# Shaping a minibinder against an Acetobacter gp18 domain protein

The target, a cyanophage baseplate Pam3 plug gp18 domain-containing protein from Acetobacter: MQAIPLTPTPSQSLAVLLGGQNVGVVLRQRSNGLYADIALNGRTILVGVICQDRTLLVGRSYHGMKGDLVFVDQYGKTDSNPTYDGLGSRYVLYWIEPGETIP

The starting binder, 79 residues long: QLIQLNMPPADDDDEEYDEILRKMLEALMKVQDAVQKKKLTKEHIEEFRRILEEFDKKEKSSKNVDRLLKKIKEVYNSQ

The two are predicted to dock like this:
Amino acid sequence: MQAIPLTPTPSQSLAVLLGGQNVGVVLRQRSNGLYADIALNGRTILVGVICQDRTLLVGRSYHGMKGDLVFVDQYGKTDSNPTYDGLGSRYVLYWIEPGETIP
Amino acid sequence: QLIQLNMPPADDDDEEYDEILRKMLEALMKVQDAVQKKKLTKEHIEEFRRILEEFDKKEKSSKNVDRLLKKIKEVYNSQ
Repeated sequence: MQAIPLTPTPSQSLAVLLGGQNVGVVLRQRSNGLYADIALNGRTILVGVICQDRTLLVGRSYHGMKGDLVFVDQYGKTDSNPTYDGLGSRYVLYWIEPGETIP
Repeated sequence: QLIQLNMPPADDDDEEYDEILRKMLEALMKVQDAVQKKKLTKEHIEEFRRILEEFDKKEKSSKNVDRLLKKIKEVYNSQ
């Protein structure tokens, strides 16, 4: 499990090596939530995934990614979902290896 | 090995902005792949620069853009 550094901005794009894979993420704050686009090895695999606390971003969408991404609210299970102003502090994006559990 | 760029806000339904964000992500990932393989070229840097300029048409000297390009060039020089 690895924390991915984020900045508290309305939009950001990042590319990061995770589990030997080139993973790309766009995070975009919309009026009704924080949304993610996910890319793997230069190919976009998911578009417009709403980010929710302790919910895997890729999940059952089998796209060949070995591992997954998940936001965790550091305040605990509060029924709150990620927003841009809490990125990198209250809301931490984790890379989860295959077989790891969400805290 | 994180390559990251922050973006200004936009309206919810700005499809042009969404397309530019996707182009940006693809460019970042192409650079990341080249860095991993130690095959980063000046062409990669110039292609990335063109995409950043398309996004920020009026501000070639944006501090965030300039900082990211400098970091990538340093990796190029060290491979």

The binder's first strand pairs with the target strand running from Ser11 to Leu17. A binder loop then passes target Arg28 and Arg30, and a helix lies across the target's sheet, over Val26, Gly24 and Ala15. All structures and outcomes here are computed, and none is measured in an experiment. Each mutant carries substitutions in the template, meaning the best binder so far.

## The helix face, loop and paired strand

What does L28D do to binder Leu28, which rests against target Ser13? Predicted affinity decreases sharply, and the mutant cannot be placed reliably on the target. The likely cause is the cost of burying a charge between helix and sheet.

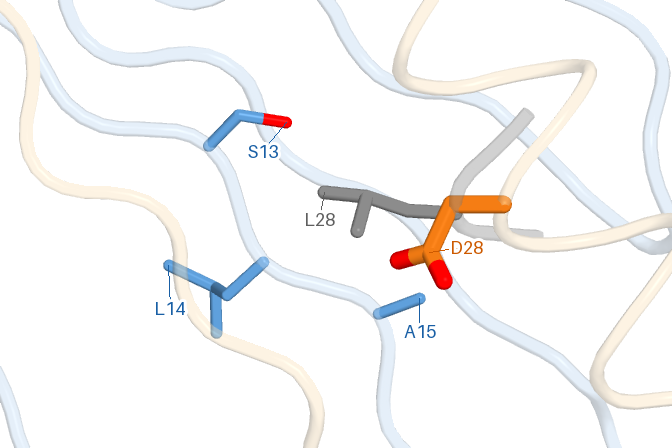
L28D, with the old side chain in gray, the new one in orange, and target Ser13, Leu14 and Ala15 in blue. Dashes in these pictures mark polar contacts in a single prediction; a bond that most other predictions lack is treated as absent in the text.

What about D14E, at a loop aspartate that only grazes target Arg28? It is expected to hurt. Glutamate makes no closer contact, while binder Asp11 loses its backbone hydrogen bond to that arginine, perhaps because the loop shifts.

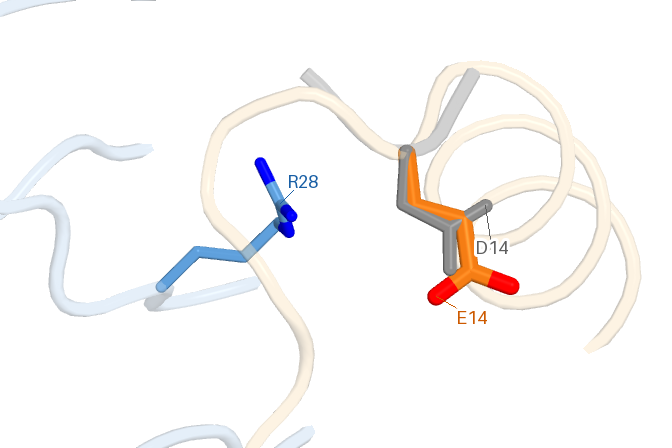
D14E beside target Arg28.

Does L5R matter, when binder Leu5 pairs with target Ser13 through its backbone? The mutant is predicted to bind more weakly. The pairing survives, but binder Gln32 loses its hydrogen bond to target Ala15. The local contacts offer no explanation.

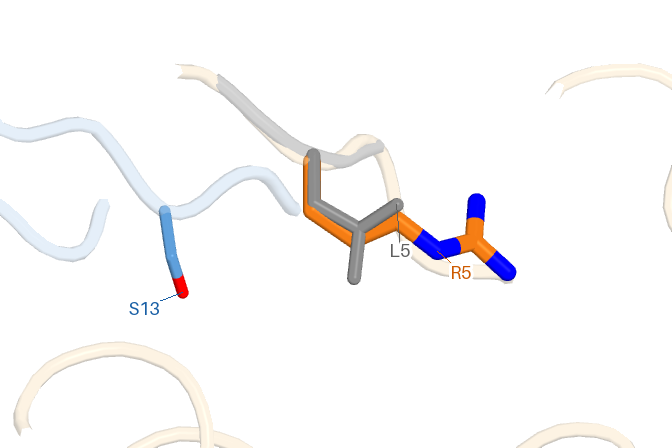
L5R beside target Ser13.

How do L2I, E26L and Q32F fare together? Binder Leu2 touches target Pro5, Leu14 and Val16, and binder Glu26 skims target Thr44. Binder Gln32 lies against target Ala15, Leu17 and Asn22, hydrogen bonding to the alanine's backbone. Predicted affinity increases, and this mutant becomes the template.

In the binder, Ile2 keeps the same partners, Leu26 reaches target Gly42 and Arg43, and Phe32 trades the hydrogen bond for contact with target Val16. Broader nonpolar packing may be the reason, though this mutant cannot single out one substitution.

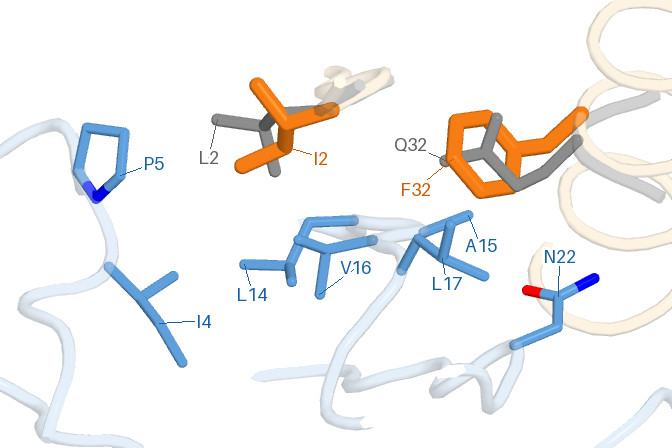
Q32F and L2I among target Pro5, Leu14, Ala15, Val16, Leu17 and Asn22.

What follows from Q4H, A10G and D18P? Binder Gln4 hydrogen bonds to target Thr7 and Gln12, binder Ala10 brushes target Arg28, and binder Asp18 forms salt bridges with target Arg28 and Arg30. Predicted affinity hardly moves, so the template stays. The histidine bonds to target Gln12 and the Pro5 backbone, while the glycine and proline only graze target Arg28. The salt bridges may be dispensable, or their loss may be offset.

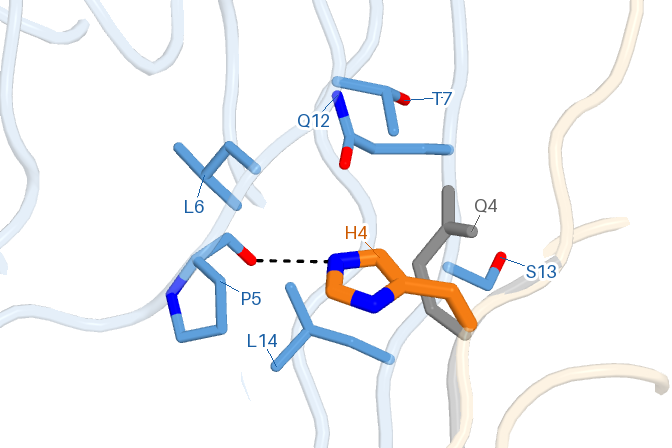
Q4H near target Pro5, Thr7, Gln12 and Leu14.

## The helix over the sheet and the neighboring strand

What happens with L26F, M29H and F32M? Binder Leu26 meets target Gly42 and Arg43, binder Met29 nestles between target Asn22 to Gly24 and Ala39 to Gly42, and binder Phe32 covers target Ala15 to Leu17 and Asn22. This is expected to be a much weaker binder.

The histidine gains hydrogen bonds but loses target Val23, Gly24, Ala39 and Leu40, and both other positions lose packing too. Polar bonds probably cannot repay so much lost fit.

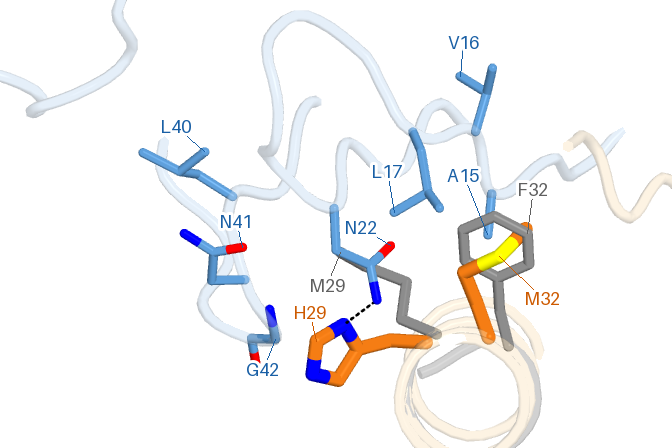
M29H and F32M with target Ala15, Leu17, Asn22, Asn41 and Gly42.

What does Q4H do alone, replacing the glutamine that bonds to target Thr7 and Gln12? Predicted affinity is about the same, and the template keeps glutamine. Histidine still bonds to target Gln12 and lies against Thr7 and Leu14, apparently an adequate stand-in.

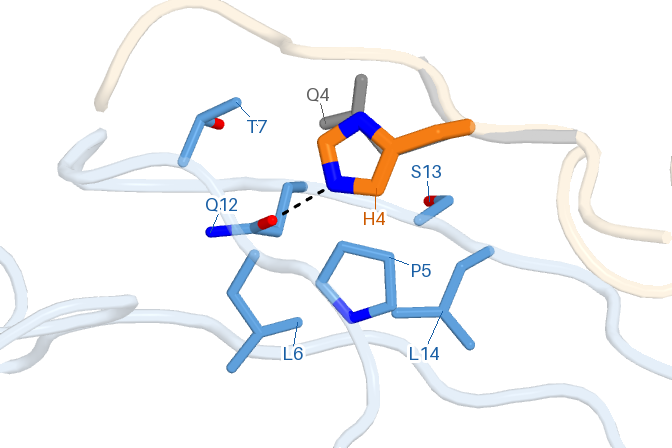
Q4H beside target Thr7, Gln12 and Leu14.

How about L5M, M7F and L25F? Binder Leu5 pairs with target Ser13, binder Met7 touches target Ser11 and Gln12, and binder Leu25 covers target Gly24 to Val26. The mutant is predicted to bind far more weakly. Both rings reach additional target residues, yet binder Gln4 loses its bonds to target Thr7 and Gln12. The extra bulk may push the strand out of place.

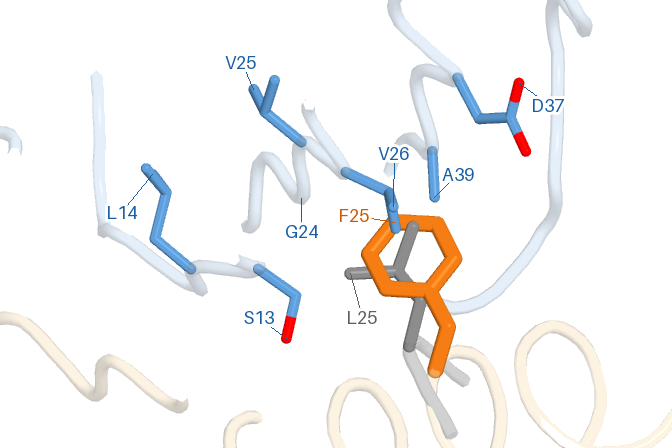
L25F over target Gly24, Val25, Val26 and Ala39.

And L28F, where the template's leucine touches target Ser13, Leu14 and Ala15? It is expected to hurt greatly. Phenylalanine keeps only the serine contact. Taken with L28D, this suggests a snug space suited to a nonpolar side chain of moderate size.

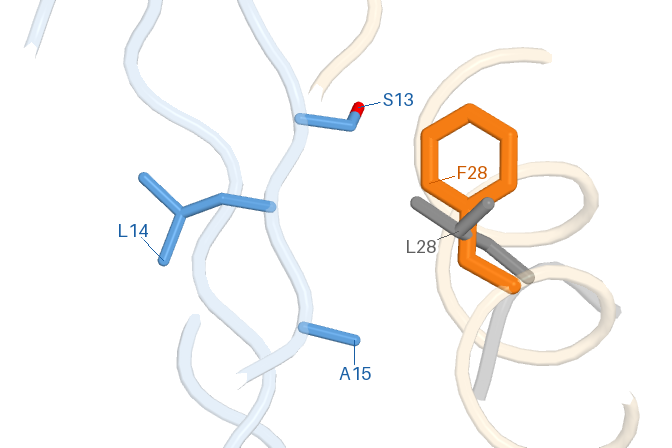
L28F against target Ser13, Leu14 and Ala15.

What does F32A do, removing the ring from target Ala15, Val16, Leu17 and Asn22? Predicted affinity decreases. Alanine scarcely reaches this patch, and although binder Gln36 now touches target Leu17, that seems a poor replacement for the ring's broad cover.

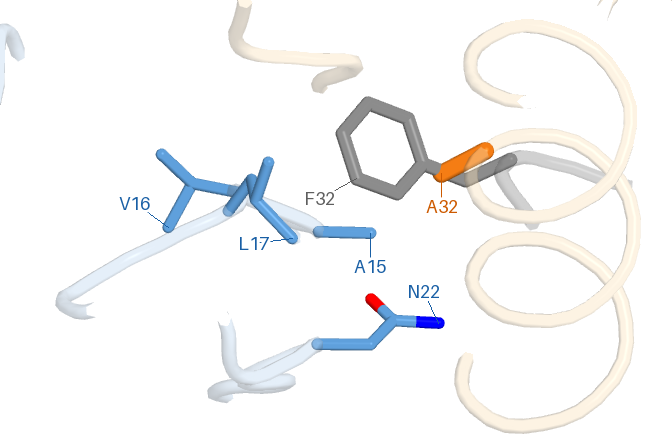
F32A facing target Ala15, Val16, Leu17 and Asn22.

What comes of Q1Y, L21D and L25I? Binder Gln1 skims target Ala15 to Leu17, binder Leu21 rests on target Val26 and Arg28, and binder Leu25 covers target Gly24 to Val26. Predicted affinity decreases steeply. The tyrosine stays peripheral, the aspartate forms a salt bridge with target Arg28 but leaves Val26, and the isoleucine swaps target Val25 for Leu14. A charge beside this nonpolar surface may be costly, though it is not tested alone.

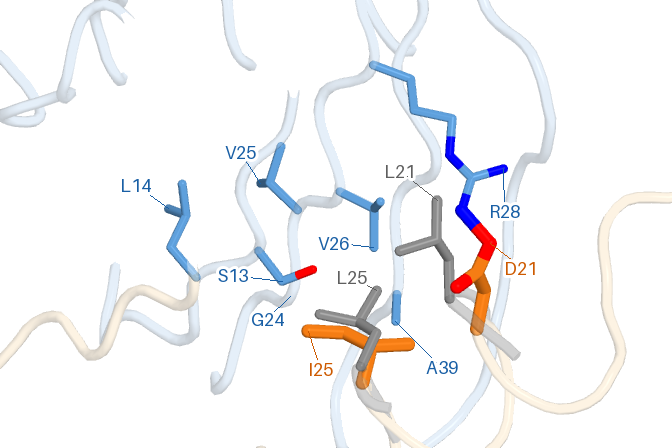
L25I and L21D near target Leu14, Gly24, Val26 and Arg28.

## The binder's N-terminus and the rim of the site

How do Q1I, L5H and N6T affect the strand? Binder Gln1 has only glancing contacts, binder Leu5 pairs with target Ser13, and binder Asn6 hydrogen bonds to target Thr7 and Thr9. Together the substitutions are expected to hurt. Contacts at the first two positions are unchanged, while the new threonine touches both target threonines without bonding to them, which may contribute.

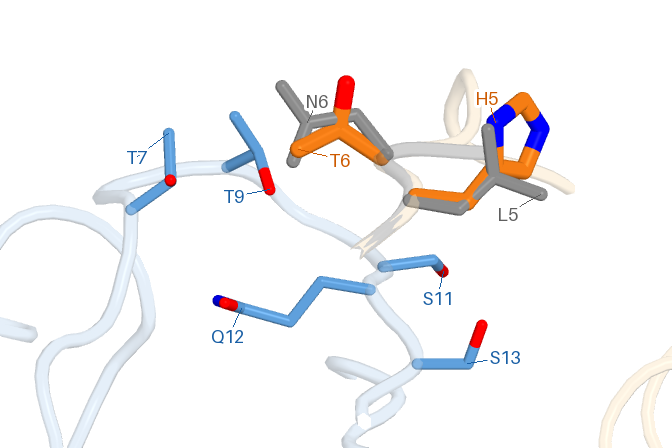
N6T and L5H alongside target Thr7, Thr9 and Ser13.

What if Q4H, L26E and F32A are combined? The glutamine bonds to target Thr7 and Gln12, the leucine meets target Gly42 and Arg43, and the ring covers the patch around target Val16. A far weaker binder is expected.

Histidine keeps the bond to target Gln12, glutamate bonds to target Thr44 in place of the leucine's packing, and alanine falls short of the patch. Since the drop exceeds that of F32A and Q4H alone is neutral, L26E plausibly adds to the damage.

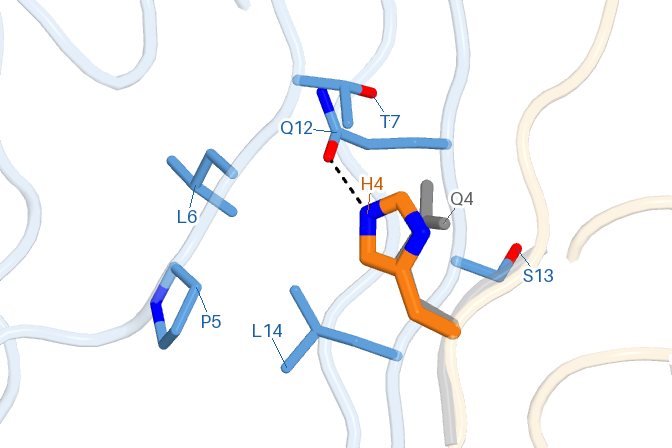
Q4H with target Thr7, Gln12 and Leu14.

How does F32I compare with the ring's hold on target Ala15 to Leu17 and Asn22? This mutant is predicted to bind more weakly. Isoleucine misses target Asn22, and binder Leu28 loses target Leu14 and Ala15. Being nonpolar seems insufficient here without the ring's reach and shape.

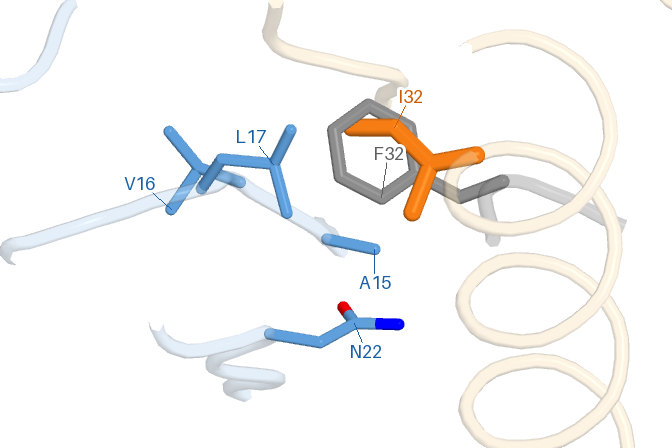
F32I facing target Ala15, Val16, Leu17 and Asn22.

Does Q1W make a difference, at a glutamine that merely brushes target Ala15 to Leu17? Predicted affinity decreases. Tryptophan engages no further, while binder Leu26 loses its packing and binder Met29 its backbone bond to target Asn22. Why these distant contacts change is unclear.

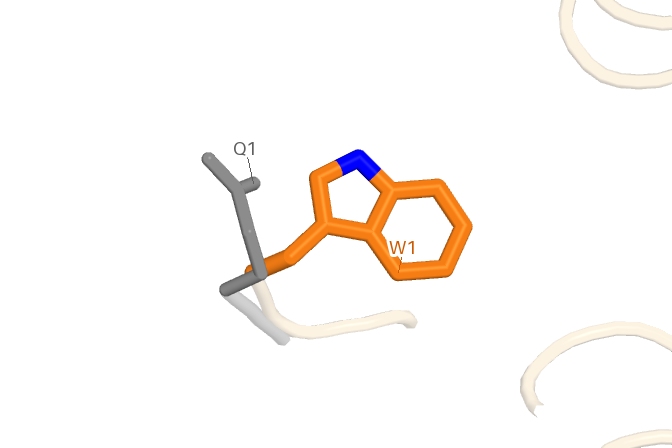
Q1W, with no target residue near enough to draw.

What about L26I, where leucine lies against target Gly42 and Arg43? Predicted affinity is essentially unchanged, and the template keeps leucine. Isoleucine meets the same residues, so either branching pattern appears to fit.

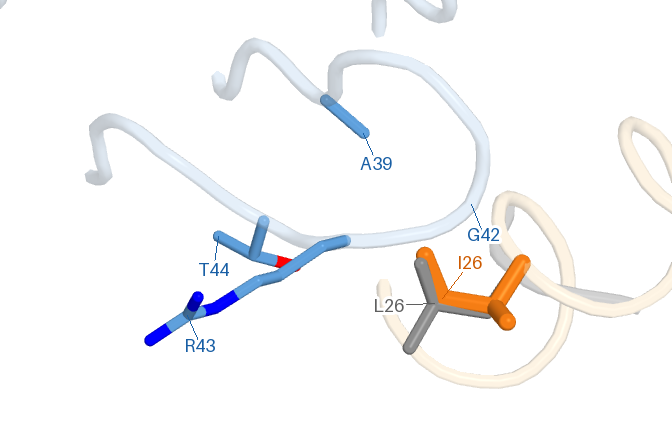
L26I near target Ala39, Gly42, Arg43 and Thr44.

## The strand and its adjoining loop

What is the effect of Q4F, D11G and F32Y? Binder Gln4 bonds to target Thr7 and Gln12, the backbone of binder Asp11 bonds to target Arg28, and binder Phe32 covers the patch around target Val16. The combination is expected to hurt badly. All those hydrogen bonds vanish, and tyrosine retains only target Asn22. Its hydroxyl may suit the nonpolar patch poorly, but the blame cannot be apportioned.

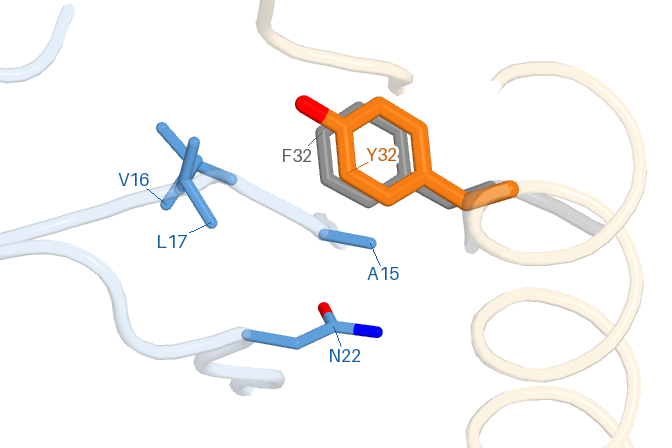
F32Y with target Ala15, Val16, Leu17 and Asn22.

How does Q4V fare, given the glutamine's bonds to target Thr7 and Gln12 and its contact with target Leu14? It is expected to be a weaker binder. Valine only skims these residues. As histidine is tolerated, the position seems to need both reach and a polar group.

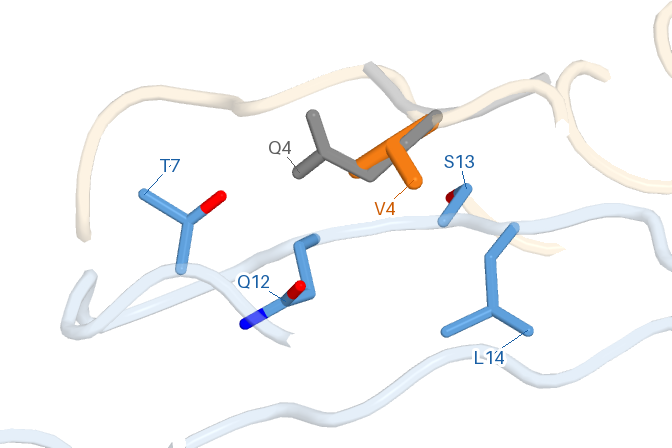
Q4V beside target Thr7, Gln12, Ser13 and Leu14.

What does M7L do, where methionine pairs with the backbone of target Ser11 and touches target Ser11 and Gln12? The mutant is predicted to bind much more tightly and becomes the template.

Leucine keeps the same contacts, but those around it change. The backbones of binder Pro8 and Ala10 now bond to target Ser11, and that alanine settles against target Arg28, while binder Asp11, Asp12 and Tyr17 give up hydrogen bonds. Leucine, less flexible than methionine and smaller than phenylalanine, may seat the loop better.

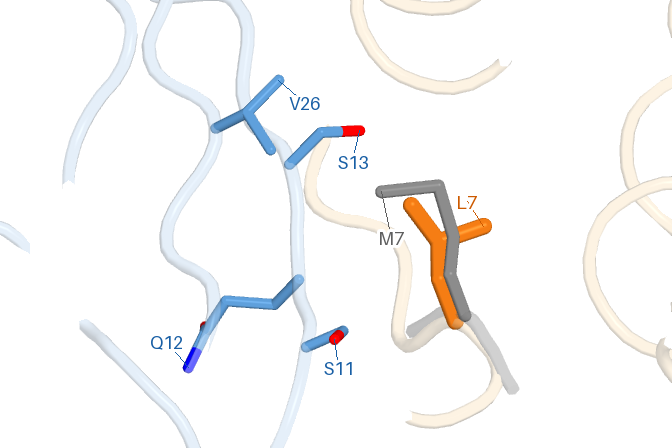
M7L among target Ser11, Gln12, Ser13 and Val26.

## The whole interface

The best design carries L2I, M7L, E26L and Q32F, and is predicted to bind far more tightly than the starting binder: QIIQLNLPPADDDDEEYDEILRKMLLALMKVFDAVQKKKLTKEHIEEFRRILEEFDKKEKSSKNVDRLLKKIKEVYNSQ

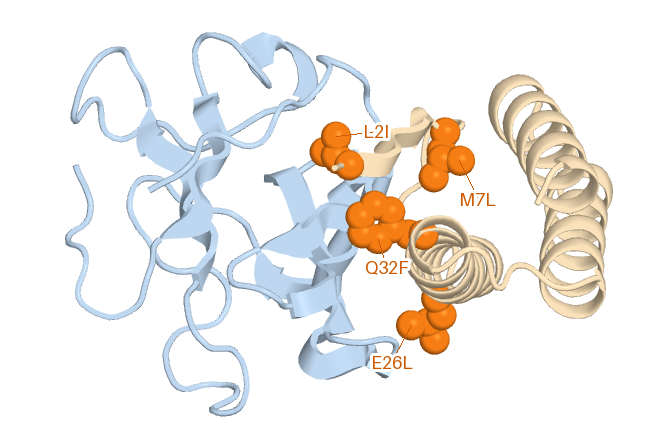
The final complex, with the target in pale blue, the binder in pale orange and the changed side chains as orange spheres.

What does this target want from a binder? The predictions favor backbone pairing from binder positions 3, 5 and 7 to target Ala15, Ser13 and Ser11, with leucine at 5 and 7. They favor glutamine or histidine at binder position 4 to bond with target Gln12, and possibly asparagine at 6.

On the binder's helix they favor a fitted nonpolar face: leucine at 28, phenylalanine at 32, and leucine or isoleucine at 26. Binder Leu21, Leu25 and Met29 also look worth keeping, though they are changed only in combinations. The predictions disfavor charges on this face, a ring at 28, smaller side chains at 32, valine at 4 and tryptophan at 1. Mutants that gain a hydrogen bond or salt bridge while giving up helix packing are predicted to bind more weakly.